Engineer: The target is the acid stress chaperone HdeA from Mycobacteriaceae: MRRTAAALMAAGAATAMLVGCSPSVTGGDTACKDFTGADEKTQNEAVTKMLKDEKGSDPQQVEISGTRLAVQTWCQTLGTPDSKIKEAPHL

The starting design is an 83-residue minibinder: PSEEEIEKTMALFLKIIKRAAEMFPEFKDDFEELEKYAEKREVKKFIKAAKKAYKKAAKLVPDDEDLTGAVYVLYMRMLRLAQ

Structure prediction before any mutation:
């Protein structure tokens, strides 16, 4: 069935409506709208999960911090709200 | 890597560099050098400048994870693209 357009809510409270879809769980499958609306801690958790899934090991802090900036920048400029953060050029 | 992938990465890098130059004015000259090389597609020079900026940041302001992370990602991603 069609995805609901009603999921245009901002981060935080709106993310709670997506049970099991929090950025820390979805990692690289996190939508840009959910990522950009999350606080820094949650953004770091999503990036950590994404990088760990891709590399098979825990990322270094500089990798997490740099990737968070790259993803945030991409989502706010070149990506779309429905884009997945793993689609951004990163490490 | 494809020419399309390289262009997408360079477009993002220019956005990151502009944002970083505003966030970290003490490194503005370093980011302007990186911007110049990214615009000209001077990959080897970009890598050298990014490595220099990373070493400088890690030595002078190691506790600034946002700055060190930014220059690290620019350095490492470009290094991977050059493979």
């Amino acid at each position: 069935m069609r995805r609901t357009a009603a999921a245009l809510m901002a981060a935080g409270a709106a993310t709670a409506m997506l049970v099991g879809c929090s950025p820390s769980v979805t990692g690289g499958d996190t939508a840009c709208k959910d990522f950009t609306g999350a606080d820094e801690k949650t953004q770091n958790e999503a990036v950590t999960k994404m990088l760990k899934d891709e590399k098979g090991s825990d990322p270094q802090q500089v990798e997490i911090s740099g990737t968070r900036l790259a993803v945030q920048t991409w989502c706010q400029t070149l990506g779309t709200p429905d884009s997945k953060i793993k689609e951004a050029p990163h490490l | 890597p494809s020419e399309e992938e390289i262009e997408k990465t360079m477009a993002l890098f220019l956005k990151i560099i502009k944002r970083a130059a505003e966030m970290f004015p003490e490194f503005k000259d370093d980011f302007e050098e990186l911007e110049k090389y990214a615009e000209k597609r001077e990959v080897k020079k970009f890598i050298k400048a990014a490595k220099k900026a990373y070493k400088k940041a890690a030595k002078l302001v190691p506790d600034d994870e946002d700055l060190t992370g930014a220059v690290y990602v620019l350095y490492m991603r470009m290094l991977r693209l050059a493979q």

How does it sit?

Analyst: Every structure and outcome here is a computed prediction, with no laboratory measurement behind it. On binder helix 1, L12 rests against target T73, W74, L78 and P89, with the binder's K15, I16 and R19 alongside. Binder helix 4 stretches from E65, beside target Q61, to R77 and R80, which hydrogen-bond to the backbone of target H90 and L91. Binder D66 forms a salt bridge with target R68.

Engineer: Does L12V/I16V leave binding intact?

Analyst: Yes, and predicted binding improves. Both helix 1 side chains shrink but stay hydrophobic. V12 keeps target W74 and P89 while releasing T73 and L78. V16 keeps target A70 and T73 and adds L69, which binder R19 now reaches too. Smaller residues may let the helix settle better, though neither replacement can be credited alone. This becomes the template, the best design so far, on which further steps build.

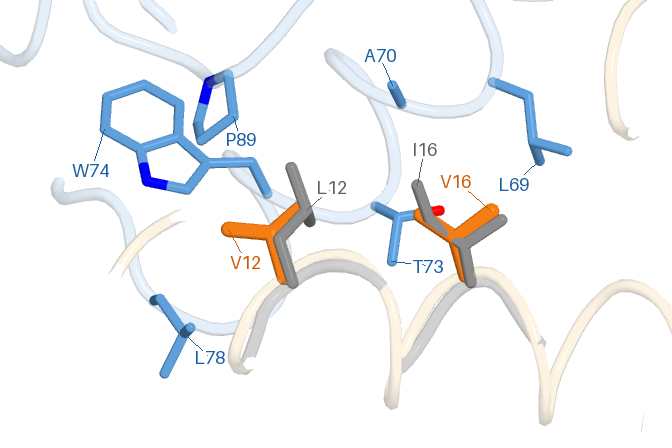
L12V/I16V near target L69, T73, W74 and P89, with old side chains gray, new ones orange and target residues blue. In every panel, a dashed line is a polar contact in that particular model; the text counts only contacts that most of the models share.

Engineer: What's the verdict on D66E/R77L?

Analyst: Strongly unfavourable in the prediction. On helix 4, D66E lengthens an acid already near target E40, while leucine cannot reproduce R77's side-chain hydrogen bond to the target H90 backbone. No reliable binding arrangement emerges, and either replacement could be responsible.

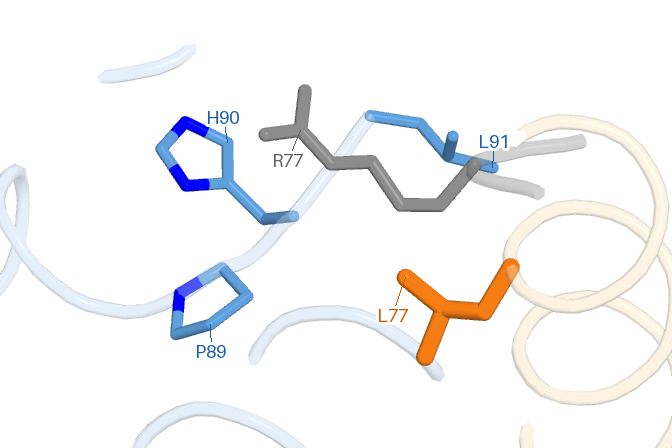
R77L beside target P89, H90 and L91.

Engineer: What would you anticipate from R19F/R77L?

Analyst: A steep decline in predicted binding. In the template, binder R19 hydrogen-bonds to target T73 and Q76, and binder R77 to target H90. Hydrophobic side chains cannot supply those bonds, which may explain why this variant's placement is uncertain.

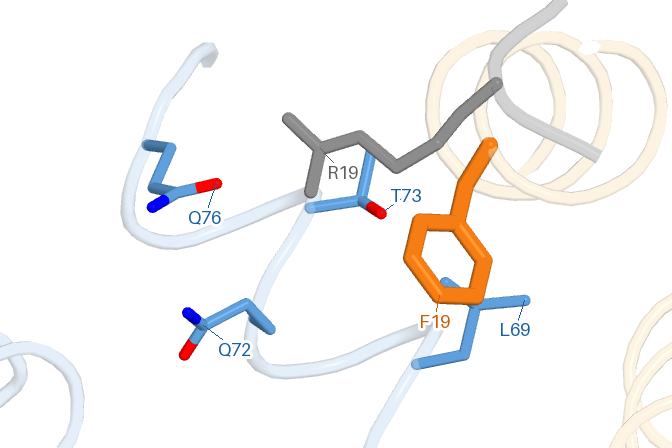
R19F overlaid on the template's pose, near target L69, T73 and Q76.

Engineer: Would V12R/R77M be a stronger or weaker candidate?

Analyst: Much weaker, the prediction suggests. A long, charged residue replaces the valine against target W74 and P89, and methionine gives up the hydrogen bond to target H90. Both are plausible costs, but there is no dependable structure to check them against.

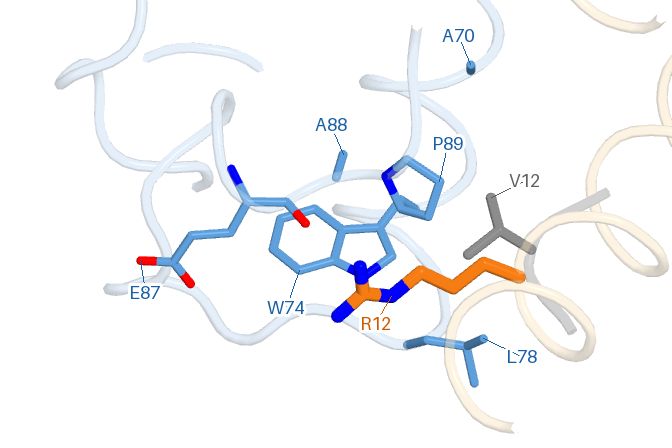
V12R overlaid on the template's pose, near target W74, L78 and P89.

Engineer: With A11K/Y54Q/E65L, would the binder hold on more firmly?

Analyst: No, less firmly, as modelled. Position 11 on helix 1 still grazes target L78, and position 65 still meets target Q61. Position 54, on helix 3, has no lasting target contact either way. Binder V73 loses target L91, but the local contacts don't explain why.

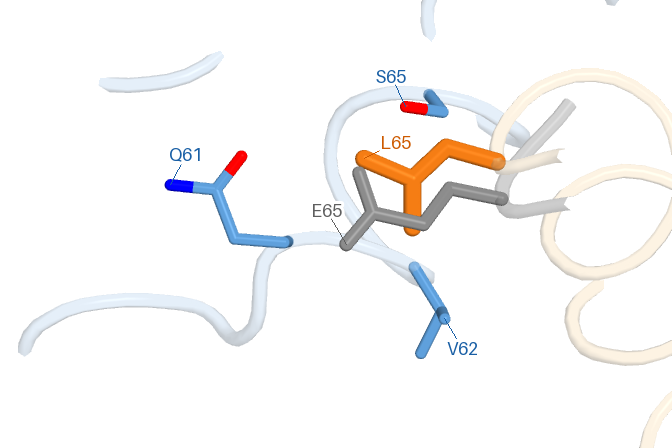
E65L beside target Q61, V62 and S65.

Engineer: Is E22R/E65L/R77Q a gain, a loss or neutral?

Analyst: A predicted loss. Position 22 on helix 1 stays off the interface. L65 adds contact with target V62 and a backbone hydrogen bond to target S65. Q77 preserves the bond to target H90 but lets go of L91, and binder R80 now lies near the similarly positive target K55. Those last changes may outweigh the additions.

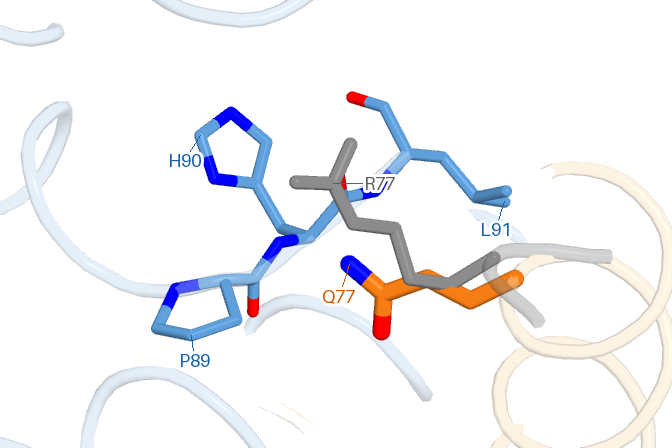
R77Q beside target P89, H90 and L91.

Engineer: Does binding survive V16I/E65L unharmed?

Analyst: No, predicted binding is impaired. Isoleucine meets target L69, A70 and T73 just as valine does, and L65 gains a backbone bond to target S65. However, binder R19 loses target L69, so extra bulk at 16 may shift how helix 1 sits.

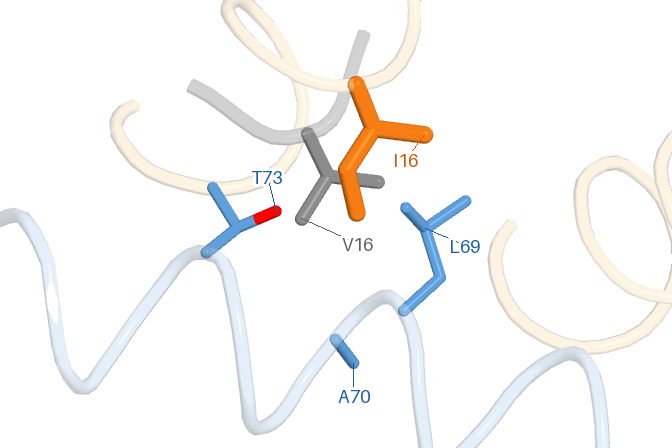
V16I beside target L69, A70 and T73.

Engineer: And the verdict on R77L/R80L?

Analyst: Unfavourable, with far weaker binding expected. These arginines donate hydrogen bonds to the backbone of target H90 and L91, at the end of the chain. Leucines cannot, which may be why no convincing complex is found.

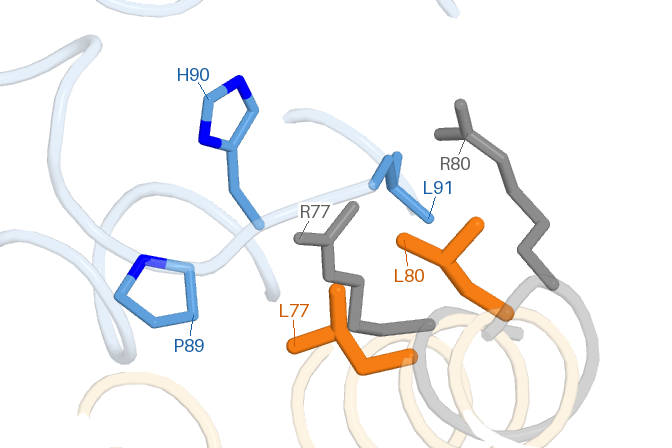
R77L/R80L overlaid on the template's pose, near target P89, H90 and L91.

Engineer: What would you expect from E65L alone?

Analyst: Essentially no change in predicted binding, so the template stays. Leucine lies against target Q61 as glutamate does, suggesting the charge is dispensable. That points to its companion replacements in the earlier losses, particularly V16I, although effects need not simply add.

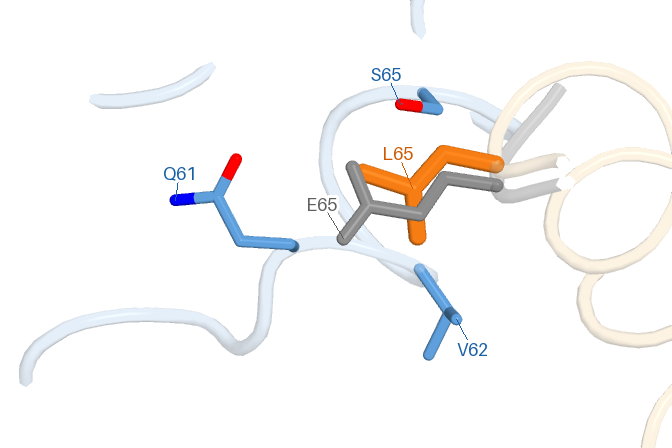
E65L beside target Q61, V62 and S65.

Engineer: Is T9V/R19N/R77M stronger or weaker?

Analyst: Far weaker, by prediction. Valine removes a hydroxyl from helix 1 beside target P89. Asparagine may be too short for R19's bonds to target T73 and Q76, and methionine lacks a donor for target H90. With no trustworthy pose, these possibilities remain unresolved.

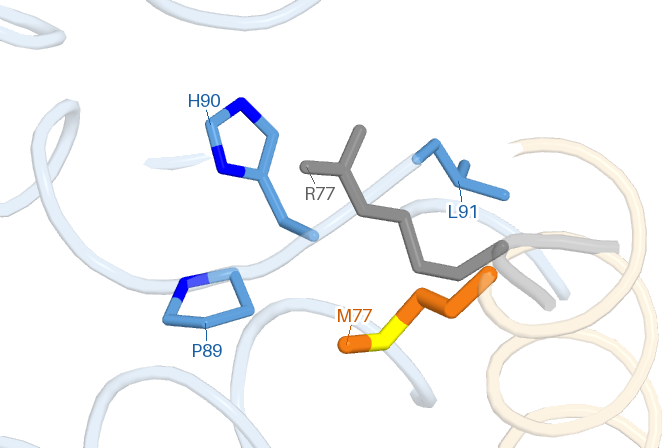
R77M overlaid on the template's pose, near target P89, H90 and L91.

Engineer: Would R77Q by itself give a firmer hold?

Analyst: No, the computed hold is much looser. Glutamine keeps the hydrogen bond to the target H90 backbone and the contact with L91, but no longer nestles against H90. Binder K15 gains target L78. These modest shifts hardly explain so large a drop, but the hydrogen bond alone appears insufficient on this template.

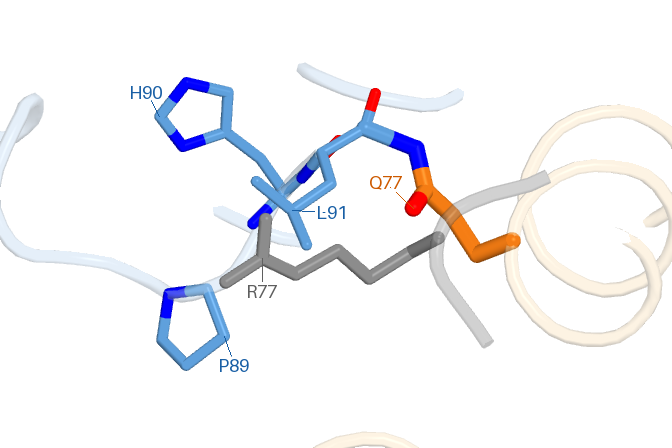
R77Q beside target P89, H90 and L91.

Engineer: How would you label R77L/R80K: gain, loss or neutral?

Analyst: A large predicted loss. L77 still leans on target H90, but without the hydrogen bond or the L91 contact. K80 only brushes target H90, whereas arginine bonds to target L91. Nonpolar contact and a retained positive charge seem poor substitutes for those backbone bonds.

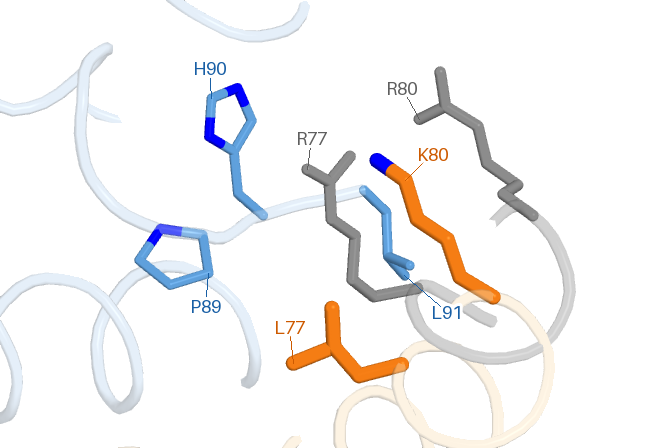
R77L/R80K beside target P89, H90 and L91.

Engineer: Does K15N/G69I/R77T leave binding intact?

Analyst: No, it severely impairs modelled binding, leaving the pose unsettled. Binder G69 on helix 4 skims target V62 and G66, where isoleucine may not fit. The other replacements shorten the side chains reaching target T77 and H90, so any of them could contribute.

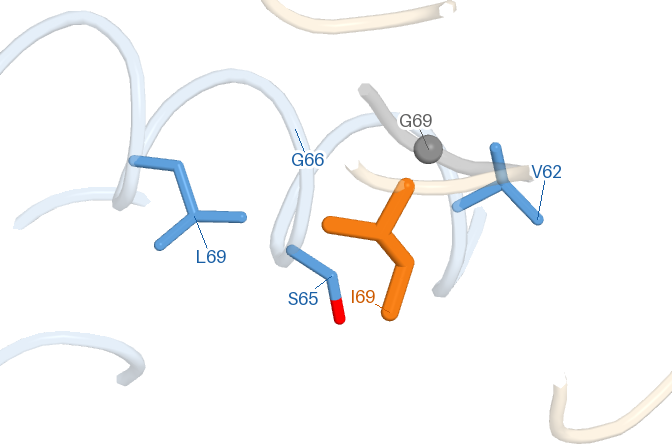
G69I beside target V62, S65, G66 and L69.

Engineer: What's the verdict on K15A?

Analyst: Unfavourable, with much weaker predicted binding. Lysine lies against target T77, while alanine only grazes T73 and T77. Elsewhere, binder T9 loses target P89, and binder R19 loses target L69 and its bond to Q76. Lysine's long side chain probably helps seat the whole helix.

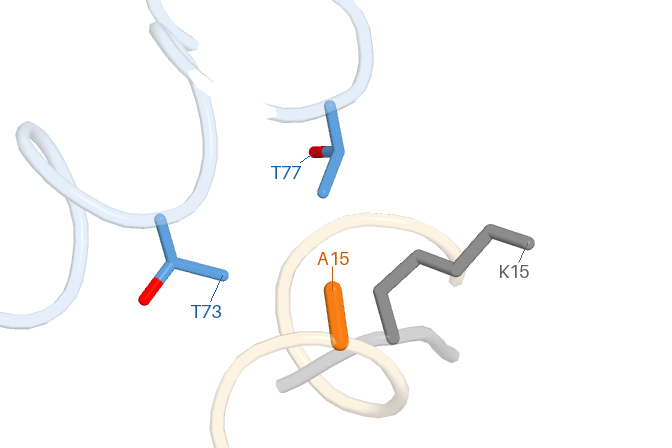
K15A beside target T73 and T77.

Engineer: What outcome would you anticipate for A11E?

Analyst: About the same predicted binding, so it isn't carried forward. Glutamate, like alanine, makes only glancing contact with target L78. This position seems peripheral enough to tolerate a charge.

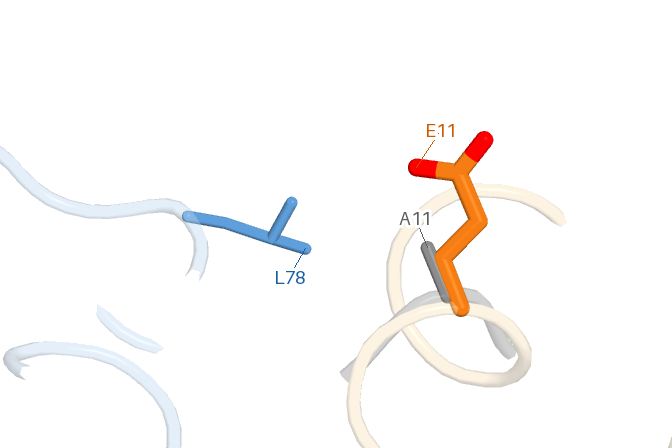
A11E beside target L78.

Engineer: Would Y72K make a stronger or weaker candidate?

Analyst: Stronger, as predicted, and it becomes the template. The helix 4 tyrosine contacts target V62, E63 and L91, whereas lysine has no steady partner. On helix 1, K8 gains target W74 and a hydrogen bond to the E87 backbone, and binder V12 gains target T73. Binder V16 loses target L69 and A70, and binder R19 loses target L69. Removing the ring may let the binder reseat toward target W74.

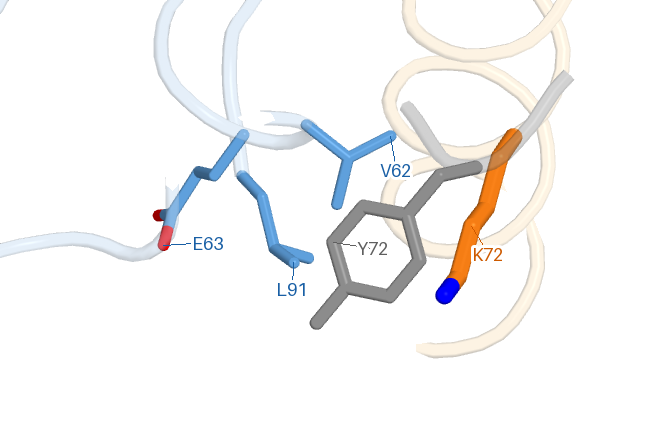
Y72K beside target V62, E63 and L91.

Engineer: With A11K/E65L/R77Q on that template, is the hold firmer?

Analyst: Yes, firmer in the prediction, and this step gives the new template. K11 now rests properly against target L78, while L65 makes only light contact around target Q61 and S65. Q77 keeps its contact and backbone bond with target H90, trading P89 for L91. Each replacement also appears in a losing variant before Y72K, so the changed setting or the combination probably matters.

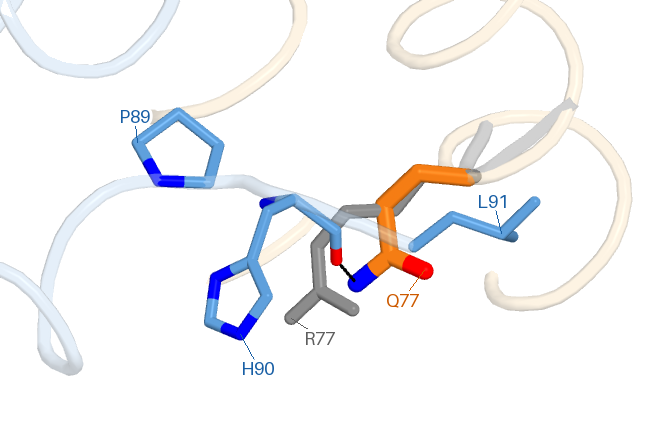
R77Q beside target P89, H90 and L91.

Engineer: Gain, loss or neutral for T9L/A70Q?

Analyst: A heavy predicted loss, with no credible placement. Binder T9 sits against target P89, and binder A70, on helix 4, against target G66 and L69. Both replacements add bulk and could push the surfaces apart, though their effects aren't separated.

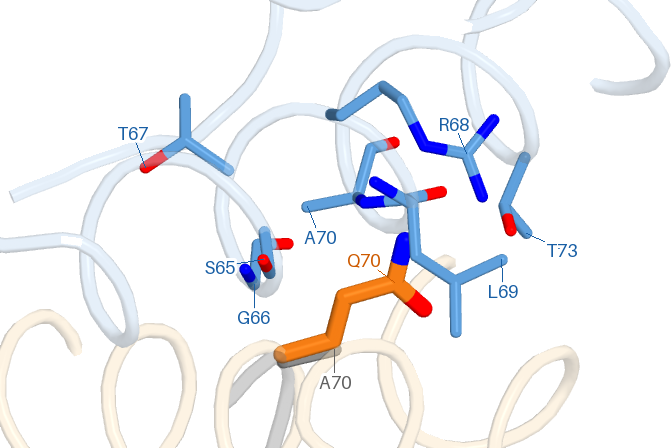
Binder A70Q overlaid on the template's pose, near target G66, L69 and A70.

Engineer: Which design is best overall?

Analyst: The one carrying A11K/L12V/I16V/E65L/Y72K/R77Q. It is predicted to bind far better than the start, with a confidently modelled interface. Its sequence is: PSEEEIEKTMKVFLKVIKRAAEMFPEFKDDFEELEKYAEKREVKKFIKAAKKAYKKAAKLVPDDLDLTGAVKVLYMQMLRLAQ

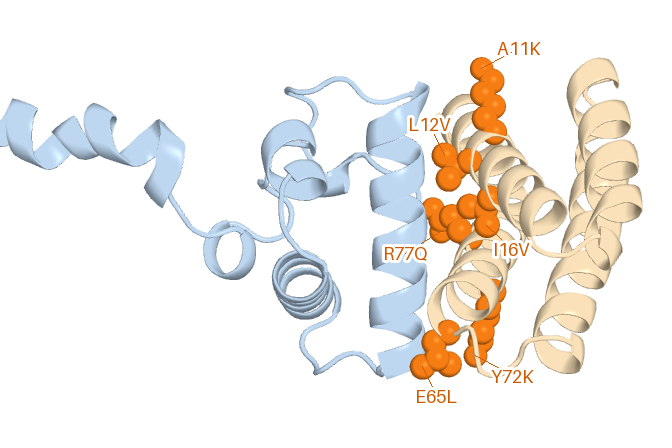
The whole final complex, with the target pale blue, the binder pale orange and side chains that differ from the start as orange spheres.

Engineer: What does this target want from a binder?

Analyst: On helix 1, the predictions favour compact hydrophobic residues at 12 and 16, facing the target's T73, W74 and P89 patch. Around them, long lysines at 8, 11 and 15 reach target W74, L78 and T77 respectively. Position 11 appears tolerant, but cutting 15 back to alanine is costly.

On helix 4, they favour a hydrogen-bond donor at 77 long enough to reach the target H90 backbone: arginine, or glutamine in the final combination. Binder V73 and M76 supply hydrophobic contact with target L91, binder L74 meets target P89, and binder D66 pairs with target R68. Lysine is preferred over tyrosine at 72, while 65 accepts glutamate or leucine.

The predictions argue against leucine, methionine or threonine at 77, and against added bulk at binder positions 9, 69 and 70, though all those warnings come from combined replacements.